Editing an antibody against a tRNA 2-thiouridine synthesizing protein

The starting design is an antibody Fv, a pair of heavy-chain and light-chain variable domains, set against tRNA 2-thiouridine synthesizing protein A from Candidatus Competibacteraceae. All structures here are computed, and every effect on binding is a prediction, not a measurement.

Target: MNAAHDPIHTLDLSGLVCPLPLLKTKQAMAKMAAGEVIRVIATDKSVVIDFRVFIDRFGHELIEFSEADEHFVFVLRKALAS

Starting design: VH: DVQLQESGPGLVKPSQSLSLTCSVTGYSITSSGIWNWIRQFPGNKLEWMGYIYADDFTVYNPSLKNRVSITRDTSKNQFFLKLNSVTAEDTARYYCTREKRYIGYWGQGTLVTVSA VL: DIVMTQSQKFMSTSVGDRVSITCKASQNLFNDLAWYQQKPGQSPKLLIYSVSTRHTGVPDRFTGSGSGTDFTLTINNMKSEDLADYFCQQGLIEPLTFGAGTKLELK

Folding the sequences together gives this model.
Amino acid sequence: MNAAHDPIHTLDLSGLVCPLPLLKTKQAMAKMAAGEVIRVIATDKSVVIDFRVFIDRFGHELIEFSEADEHFVFVLRKALAS
Amino acid sequence: DVQLQESGPGLVKPSQSLSLTCSVTGYSITSSGIWNWIRQFPGNKLEWMGYIYADDFTVYNPSLKNRVSITRDTSKNQFFLKLNSVTAEDTARYYCTREKRYIGYWGQGTLVTVSA
Amino acid sequence: DIVMTQSQKFMSTSVGDRVSITCKASQNLFNDLAWYQQKPGQSPKLLIYSVSTRHTGVPDRFTGSGSGTDFTLTINNMKSEDLADYFCQQGLIEPLTFGAGTKLELK
Repeated sequence: MNAAHDPIHTLDLSGLVCPLPLLKTKQAMAKMAAGEVIRVIATDKSVVIDFRVFIDRFGHELIEFSEADEHFVFVLRKALAS
Repeated sequence: DVQLQESGPGLVKPSQSLSLTCSVTGYSITSSGIWNWIRQFPGNKLEWMGYIYADDFTVYNPSLKNRVSITRDTSKNQFFLKLNSVTAEDTARYYCTREKRYIGYWGQGTLVTVSA
Repeated sequence: DIVMTQSQKFMSTSVGDRVSITCKASQNLFNDLAWYQQKPGQSPKLLIYSVSTRHTGVPDRFTGSGSGTDFTLTINNMKSEDLADYFCQQGLIEPLTFGAGTKLELK
């Protein structure tokens, strides 16, 4: 889970529905430096495909994905220079 | 070197369907990236129509009111646009594109005229 | 939908000039802004993405700037091959939207 003591950005988007989870994740990541990590929590089922499109599209690294009790957790590392 | 080429009828009658093909060479459409259709109207206005992604996941511009569908044939390395119930207002140059972070690859575009 | 406004449809210019093309978004884009160049008879070509990052092969006389809702494409030392239409585009929220374009013309 937390692999280091470095701060992880955390974004809880529970209860939000498409397109807000992706929009808010993009907004948060726009403020992050390359290589920084964000943990995103969401409950809308659409995030599973929306985030996979987003991650692939922008070349971010999916460190961890989990699903339990209709909660979805994505841990992403922001892409380094392309 | 990725290349995209649009093809299809240049003239379509009102109320019929517009069908276009994007043939892709130099890159597999099953690889990373997003495959868009974008049209350009007389007067230069650009409109994003939608895209297709892995596992045939699609997203469409709501302005097209469910008239649009995008599909693909991975064995031919092609993806397709269908636009139903066309009117003269659908007259435009239609482009297929590949997007990864930005829309970096554009086809030449094909002009489609909707006229009786 | 996010509305992208390019207030000048035409701009007259001369070779060697510094030209600035503006684009205003109806809401904060958080740097998800690109510029495209389109010459007559050609498809659009990407110039700049993420507000200020030049695409590979784009001359350094093209610079992008701005933040939030207000963005500018600047061409320093205008060359004849830069005569074209220029479009801004937001990628923050689907549907993706473009400005109406600004055409550069010779005086």

Numbering runs sequentially along each chain. The heavy chain covers one target helix: Ile34, Tyr53 and Phe57 pack around the target's Val53, while Glu99 and Lys100 form salt bridges with the target's Arg57 and Asp56, respectively. Light-chain Phe30, Gly91, Leu92 and Ile93 meet another helix, at the target's Leu23, Lys26 and Gln27. Each step edits the reference, the best design so far.

We begin with light-chain Phe30 to Tyr and Leu92 to Ile, and the design ranks worse. Tyr30 still packs on the target's Gln27, and Ile92 keeps its contacts with the target's Leu23 and Lys26. Elsewhere a little packing is gained, and heavy-chain Lys100 loses a hydrogen bond to the backbone of the target's Asp56. These shifts do not clearly explain the result.

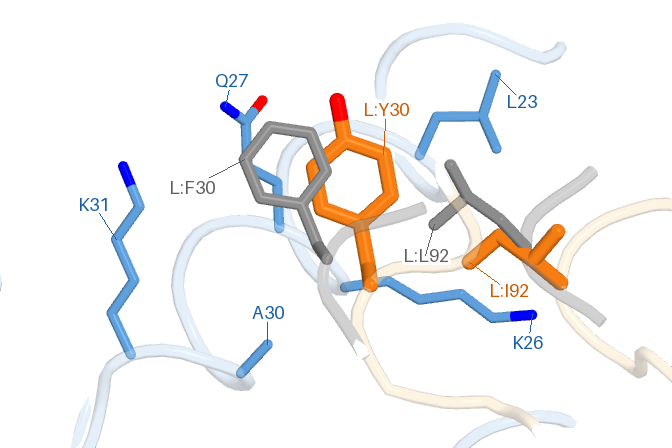
Light-chain Phe30 to Tyr and Leu92 to Ile near the target's Leu23, Lys26 and Gln27, with old side chains gray, new ones orange and target residues blue. Dashes in these pictures mark polar contacts in a single prediction; the description keeps to bonds found in a majority of the models.

Light-chain Ile93 to Leu leaves predicted affinity about level. Either isomer packs on the target's Leu23, so the branching seems to matter little. The starting design remains the reference.

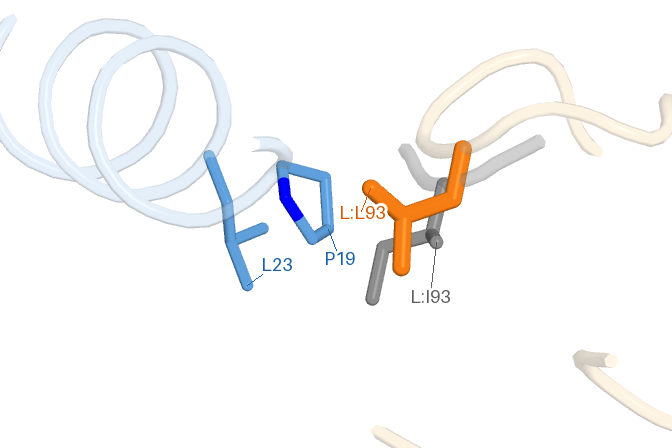
Light-chain Ile93 to Leu beside the target's Pro19 and Leu23.

With heavy-chain Phe57 to Trp, predicted affinity falls sharply. The phenyl ring lay against the target's Ile49 and Val53, and the variant cannot be placed reliably. The larger indole may not fit there.

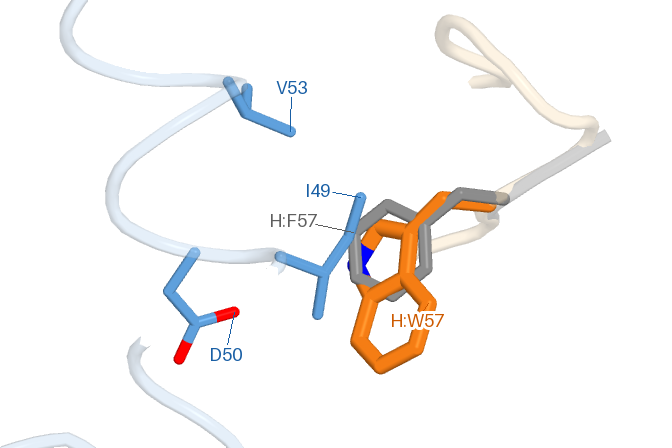
Heavy-chain Phe57 to Trp, laid onto the earlier pose, near the target's Ile49 and Val53.

Heavy-chain Ile34 to Trp and Glu99 to Tyr together rank far worse. Ile34 packed on the target's Val53 and Arg57, and Glu99 paired with that arginine's charge. Now no dependable binding arrangement emerges. Crowding, the missing negative charge or both could be responsible.

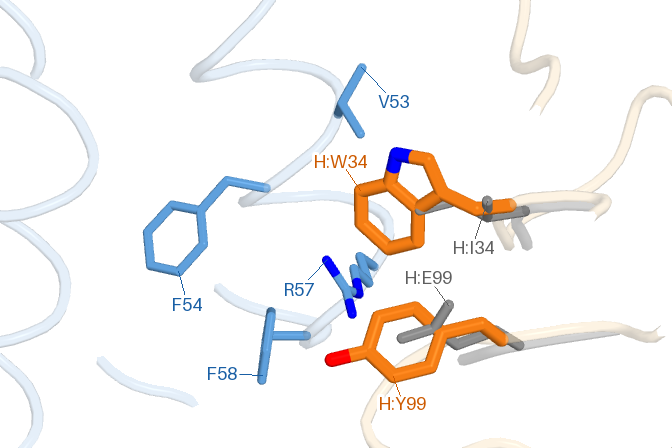
Heavy-chain Ile34 to Trp and Glu99 to Tyr, laid onto the earlier pose, near the target's Val53 and Arg57.

Next comes light-chain Leu92 to Tyr, and predicted affinity rises. Tyrosine keeps leucine's packing on the target's Leu23 and Lys26 and its backbone hydrogen bond to Lys26, then adds packing and a hydrogen bond with the target's Gln27. A ring with a polar tip appears to suit this partly greasy, partly polar patch. Light-chain Tyr49 also picks up the target's Ser82. This design becomes the reference.

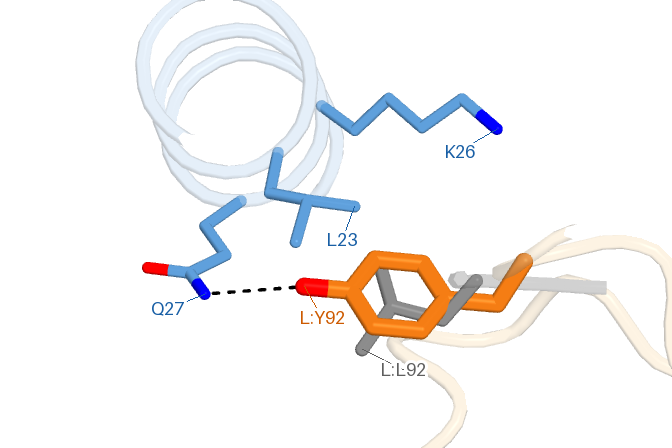
Light-chain Leu92 to Tyr with the target's Leu23, Lys26 and Gln27.

Pairing light-chain Phe30 to Tyr with Asn31 to Glu gives a design that ranks better. Tyr30 now covers the target's Ala30 as well as Gln27. Where Asn31 only grazed that alanine, Glu31 packs on it and forms a salt bridge with the target's Lys78. The heavy chain also gains contacts with the target's Val53 and Asp56. The charge pair is a plausible contributor, although neither edit is tested alone. Both carry forward.

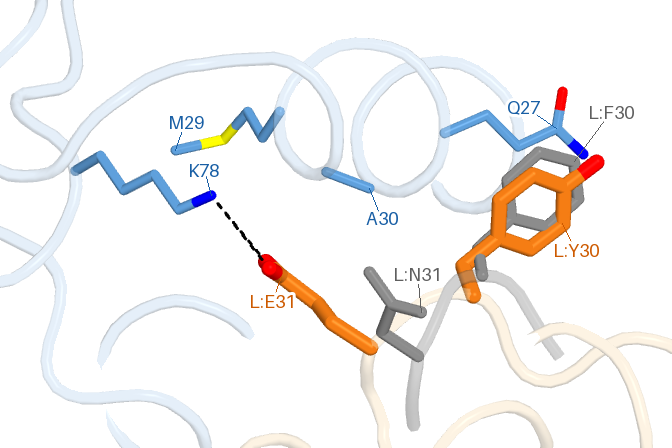
Light-chain Phe30 to Tyr and Asn31 to Glu near the target's Gln27, Ala30 and Lys78.

Predicted affinity falls steeply after heavy-chain Ser32 to Gly and light-chain Ile93 to Leu. Leu93 still packs on the target's Leu23 and made little difference earlier, so suspicion rests on the glycine. Ser32 only brushed the target's Asp56, but without it heavy-chain Gly33 and Ile34 also lose contacts with that aspartate. Glycine's flexibility may loosen the loop.

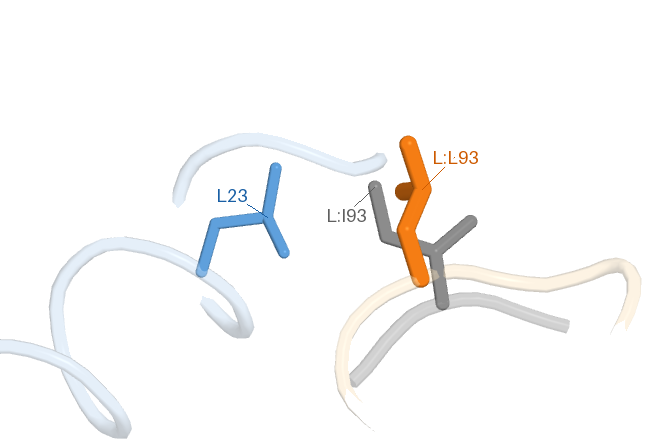
Light-chain Ile93 to Leu beside the target's Leu23.

The step combining light-chain Asp32 to Lys and Leu96 to Tyr ranks far worse. In the reference, Asp32 forms a salt bridge with the target's Lys26 and packs on its Phe58, while Leu96 rests on its Arg57. The variant's placement is uncertain. Lysine facing lysine would be repulsive, though the bulkier tyrosine may share the blame.

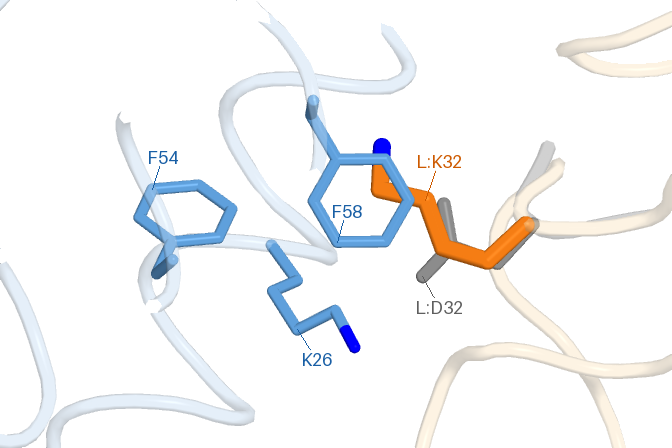
Light-chain Asp32 to Lys, laid onto the earlier pose, near the target's Lys26 and Phe58.

Light-chain Tyr30 to Asn and Tyr49 to His bring a large fall in predicted affinity. Asn30 scarcely reaches the target's Gln27 and Ala30, and His49, in the framework, loses the hydrogen bond to the target's Ser82. Both replacements are probably too short. Heavy-chain contacts with the target's Asp56 also drop away.

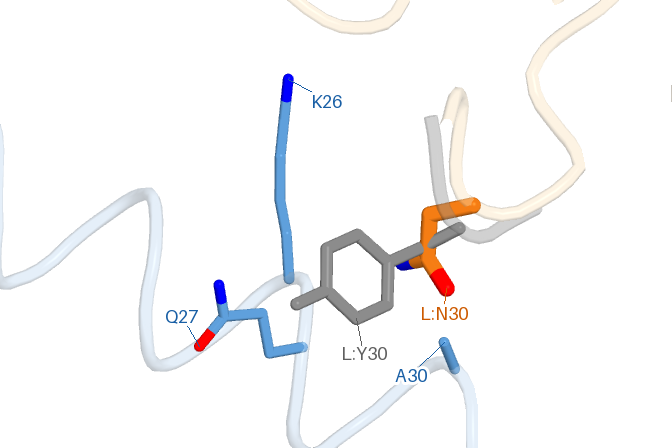
Light-chain Tyr30 to Asn near the target's Lys26, Gln27 and Ala30.

With heavy-chain Phe57 to Tyr and light-chain Glu31 to Asp, the design ranks much worse. Tyr57 preserves the packing on the target's Ile49 and Val53. Asp31 keeps the charge but is a carbon shorter, and it loses both the packing on the target's Ala30 and the salt bridge with Lys78. Lost reach is the likelier cause, though heavy-chain contacts shift too.

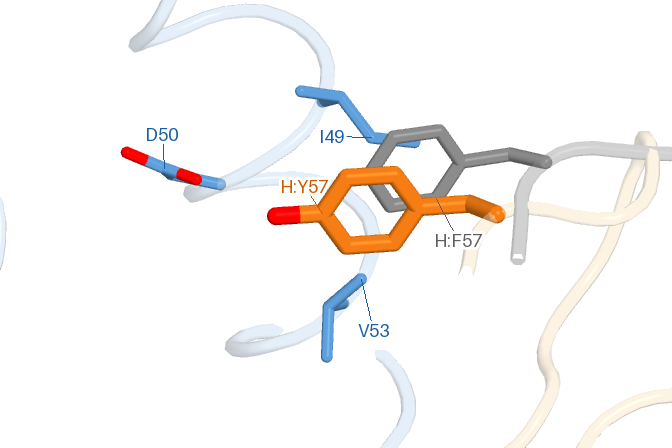
Heavy-chain Phe57 to Tyr beside the target's Ile49 and Val53.

Heavy-chain Ala54 to Tyr and Tyr102 to Trp make predicted affinity rise. Alanine hardly met the target's Arg52, whereas tyrosine packs on it, as aromatic rings often do with arginine. Trp102 keeps the backbone hydrogen bond to the target's Arg57 and offers a broader ring to its Phe58. Heavy-chain Phe57 meanwhile slips off the target's Val53. The credit cannot be divided, and both edits enter the reference.

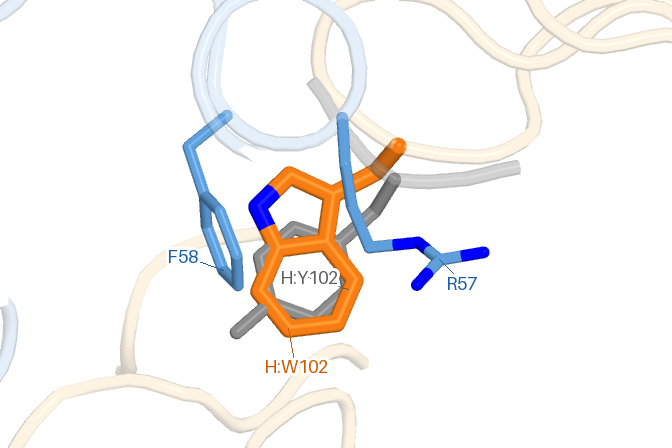
Heavy-chain Tyr102 to Trp with the target's Arg57 and Phe58.

After heavy-chain Trp102 to Asn and light-chain Val51 to Ile, predicted affinity falls a long way. Asn102 gives up the packing on the target's Phe58 and the backbone hydrogen bond to its Arg57. Neither residue at light-chain position 51 contacts the target consistently, which points toward the missing ring.

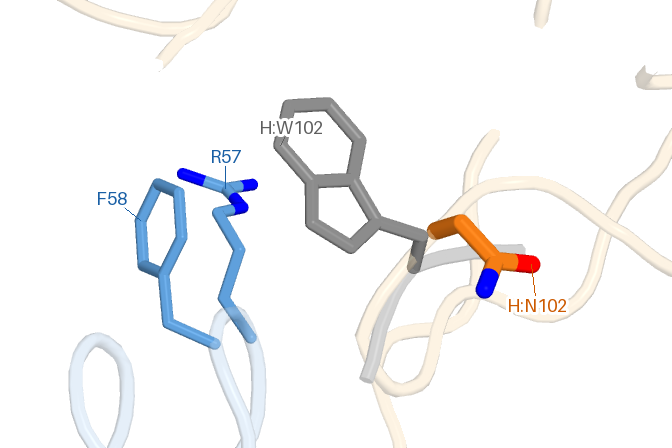
Heavy-chain Trp102 to Asn near the target's Arg57 and Phe58.

Light-chain Gly91 to Leu ranks about the same, and the reference stays. Leucine keeps the backbone hydrogen bond to the target's Lys26 and adds packing on its Arg57 and Phe58, but heavy-chain Arg101 loses its own packing there on Phe58. The changes may cancel.

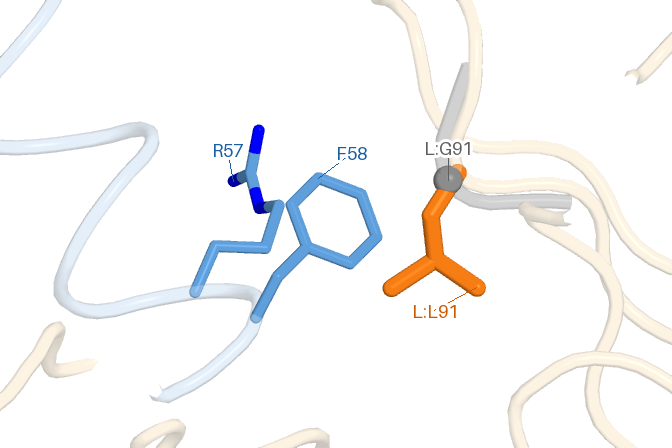
Light-chain Gly91 to Leu beside the target's Arg57 and Phe58.

Heavy-chain Phe57 to Tyr, now alone, leaves predicted affinity essentially unchanged and is not kept. Both rings pack on the target's Ile49. This supports blaming light-chain Asp31 for the earlier fall, although the reference has changed since then.

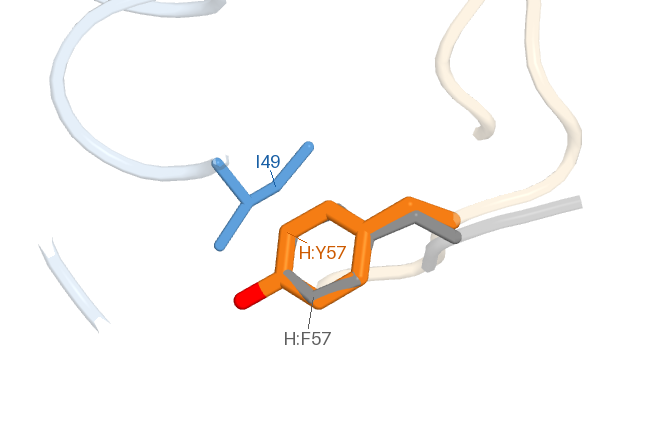
Heavy-chain Phe57 to Tyr beside the target's Ile49.

Light-chain Tyr92 to Ala with Ile93 to Val ranks far worse. Ala92 retains only the backbone hydrogen bond to the target's Lys26, giving up the packing and the hydrogen bond to its Gln27. Val93 no longer holds the target's Leu23. Shortening both side chains apparently uncovers this patch.

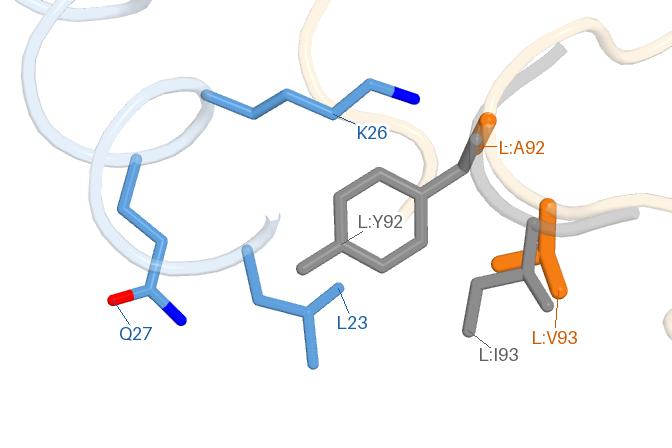
Light-chain Tyr92 to Ala and Ile93 to Val near the target's Leu23, Lys26 and Gln27.

The best design therefore carries heavy-chain Tyr54 and Trp102 with light-chain Tyr30, Glu31 and Tyr92. It ranks far better than the start, and its interface is predicted with confidence.

Final design: VH: DVQLQESGPGLVKPSQSLSLTCSVTGYSITSSGIWNWIRQFPGNKLEWMGYIYYDDFTVYNPSLKNRVSITRDTSKNQFFLKLNSVTAEDTARYYCTREKRWIGYWGQGTLVTVSA VL: DIVMTQSQKFMSTSVGDRVSITCKASQNLYEDLAWYQQKPGQSPKLLIYSVSTRHTGVPDRFTGSGSGTDFTLTINNMKSEDLADYFCQQGYIEPLTFGAGTKLELK

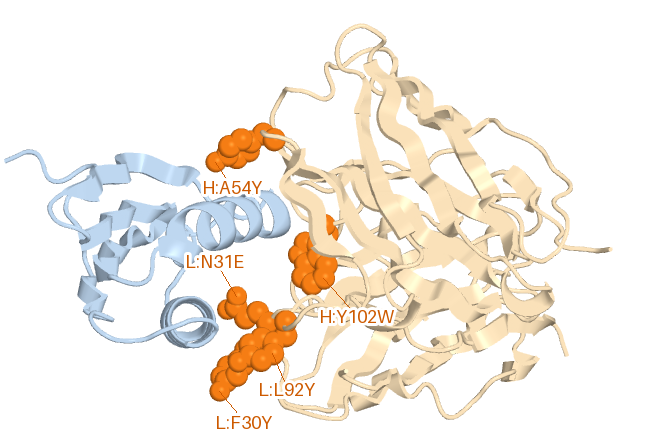
The whole final complex, with the target pale blue, the binder pale orange and side chains that differ from the start as orange spheres.

For this target, the predictions favor aromatic rings along both helices. Light-chain Tyr92 covers the target's Leu23, Lys26 and Gln27, helped by a ring at light-chain position 30 and Ile or Leu at 93. Heavy-chain Tyr54 meets the target's Arg52, Trp102 meets its Phe58, and Phe or Tyr at heavy-chain position 57 suits its Ile49. Heavy-chain Ile34 and Tyr53 stay packed around the target's Val53.

They also favor opposite charges with enough reach: light-chain Glu31 for the target's Lys78, light-chain Asp32 for its Lys26, heavy-chain Glu99 for its Arg57 and heavy-chain Lys100 for its Asp56.

The predictions argue against Trp at heavy-chain position 57. With less certainty, because these edits come in pairs, they argue against shortening side chains that reach the target, removing or reversing the acidic charges, adding bulk at heavy-chain position 34 or light-chain position 96, and placing glycine at heavy-chain position 32.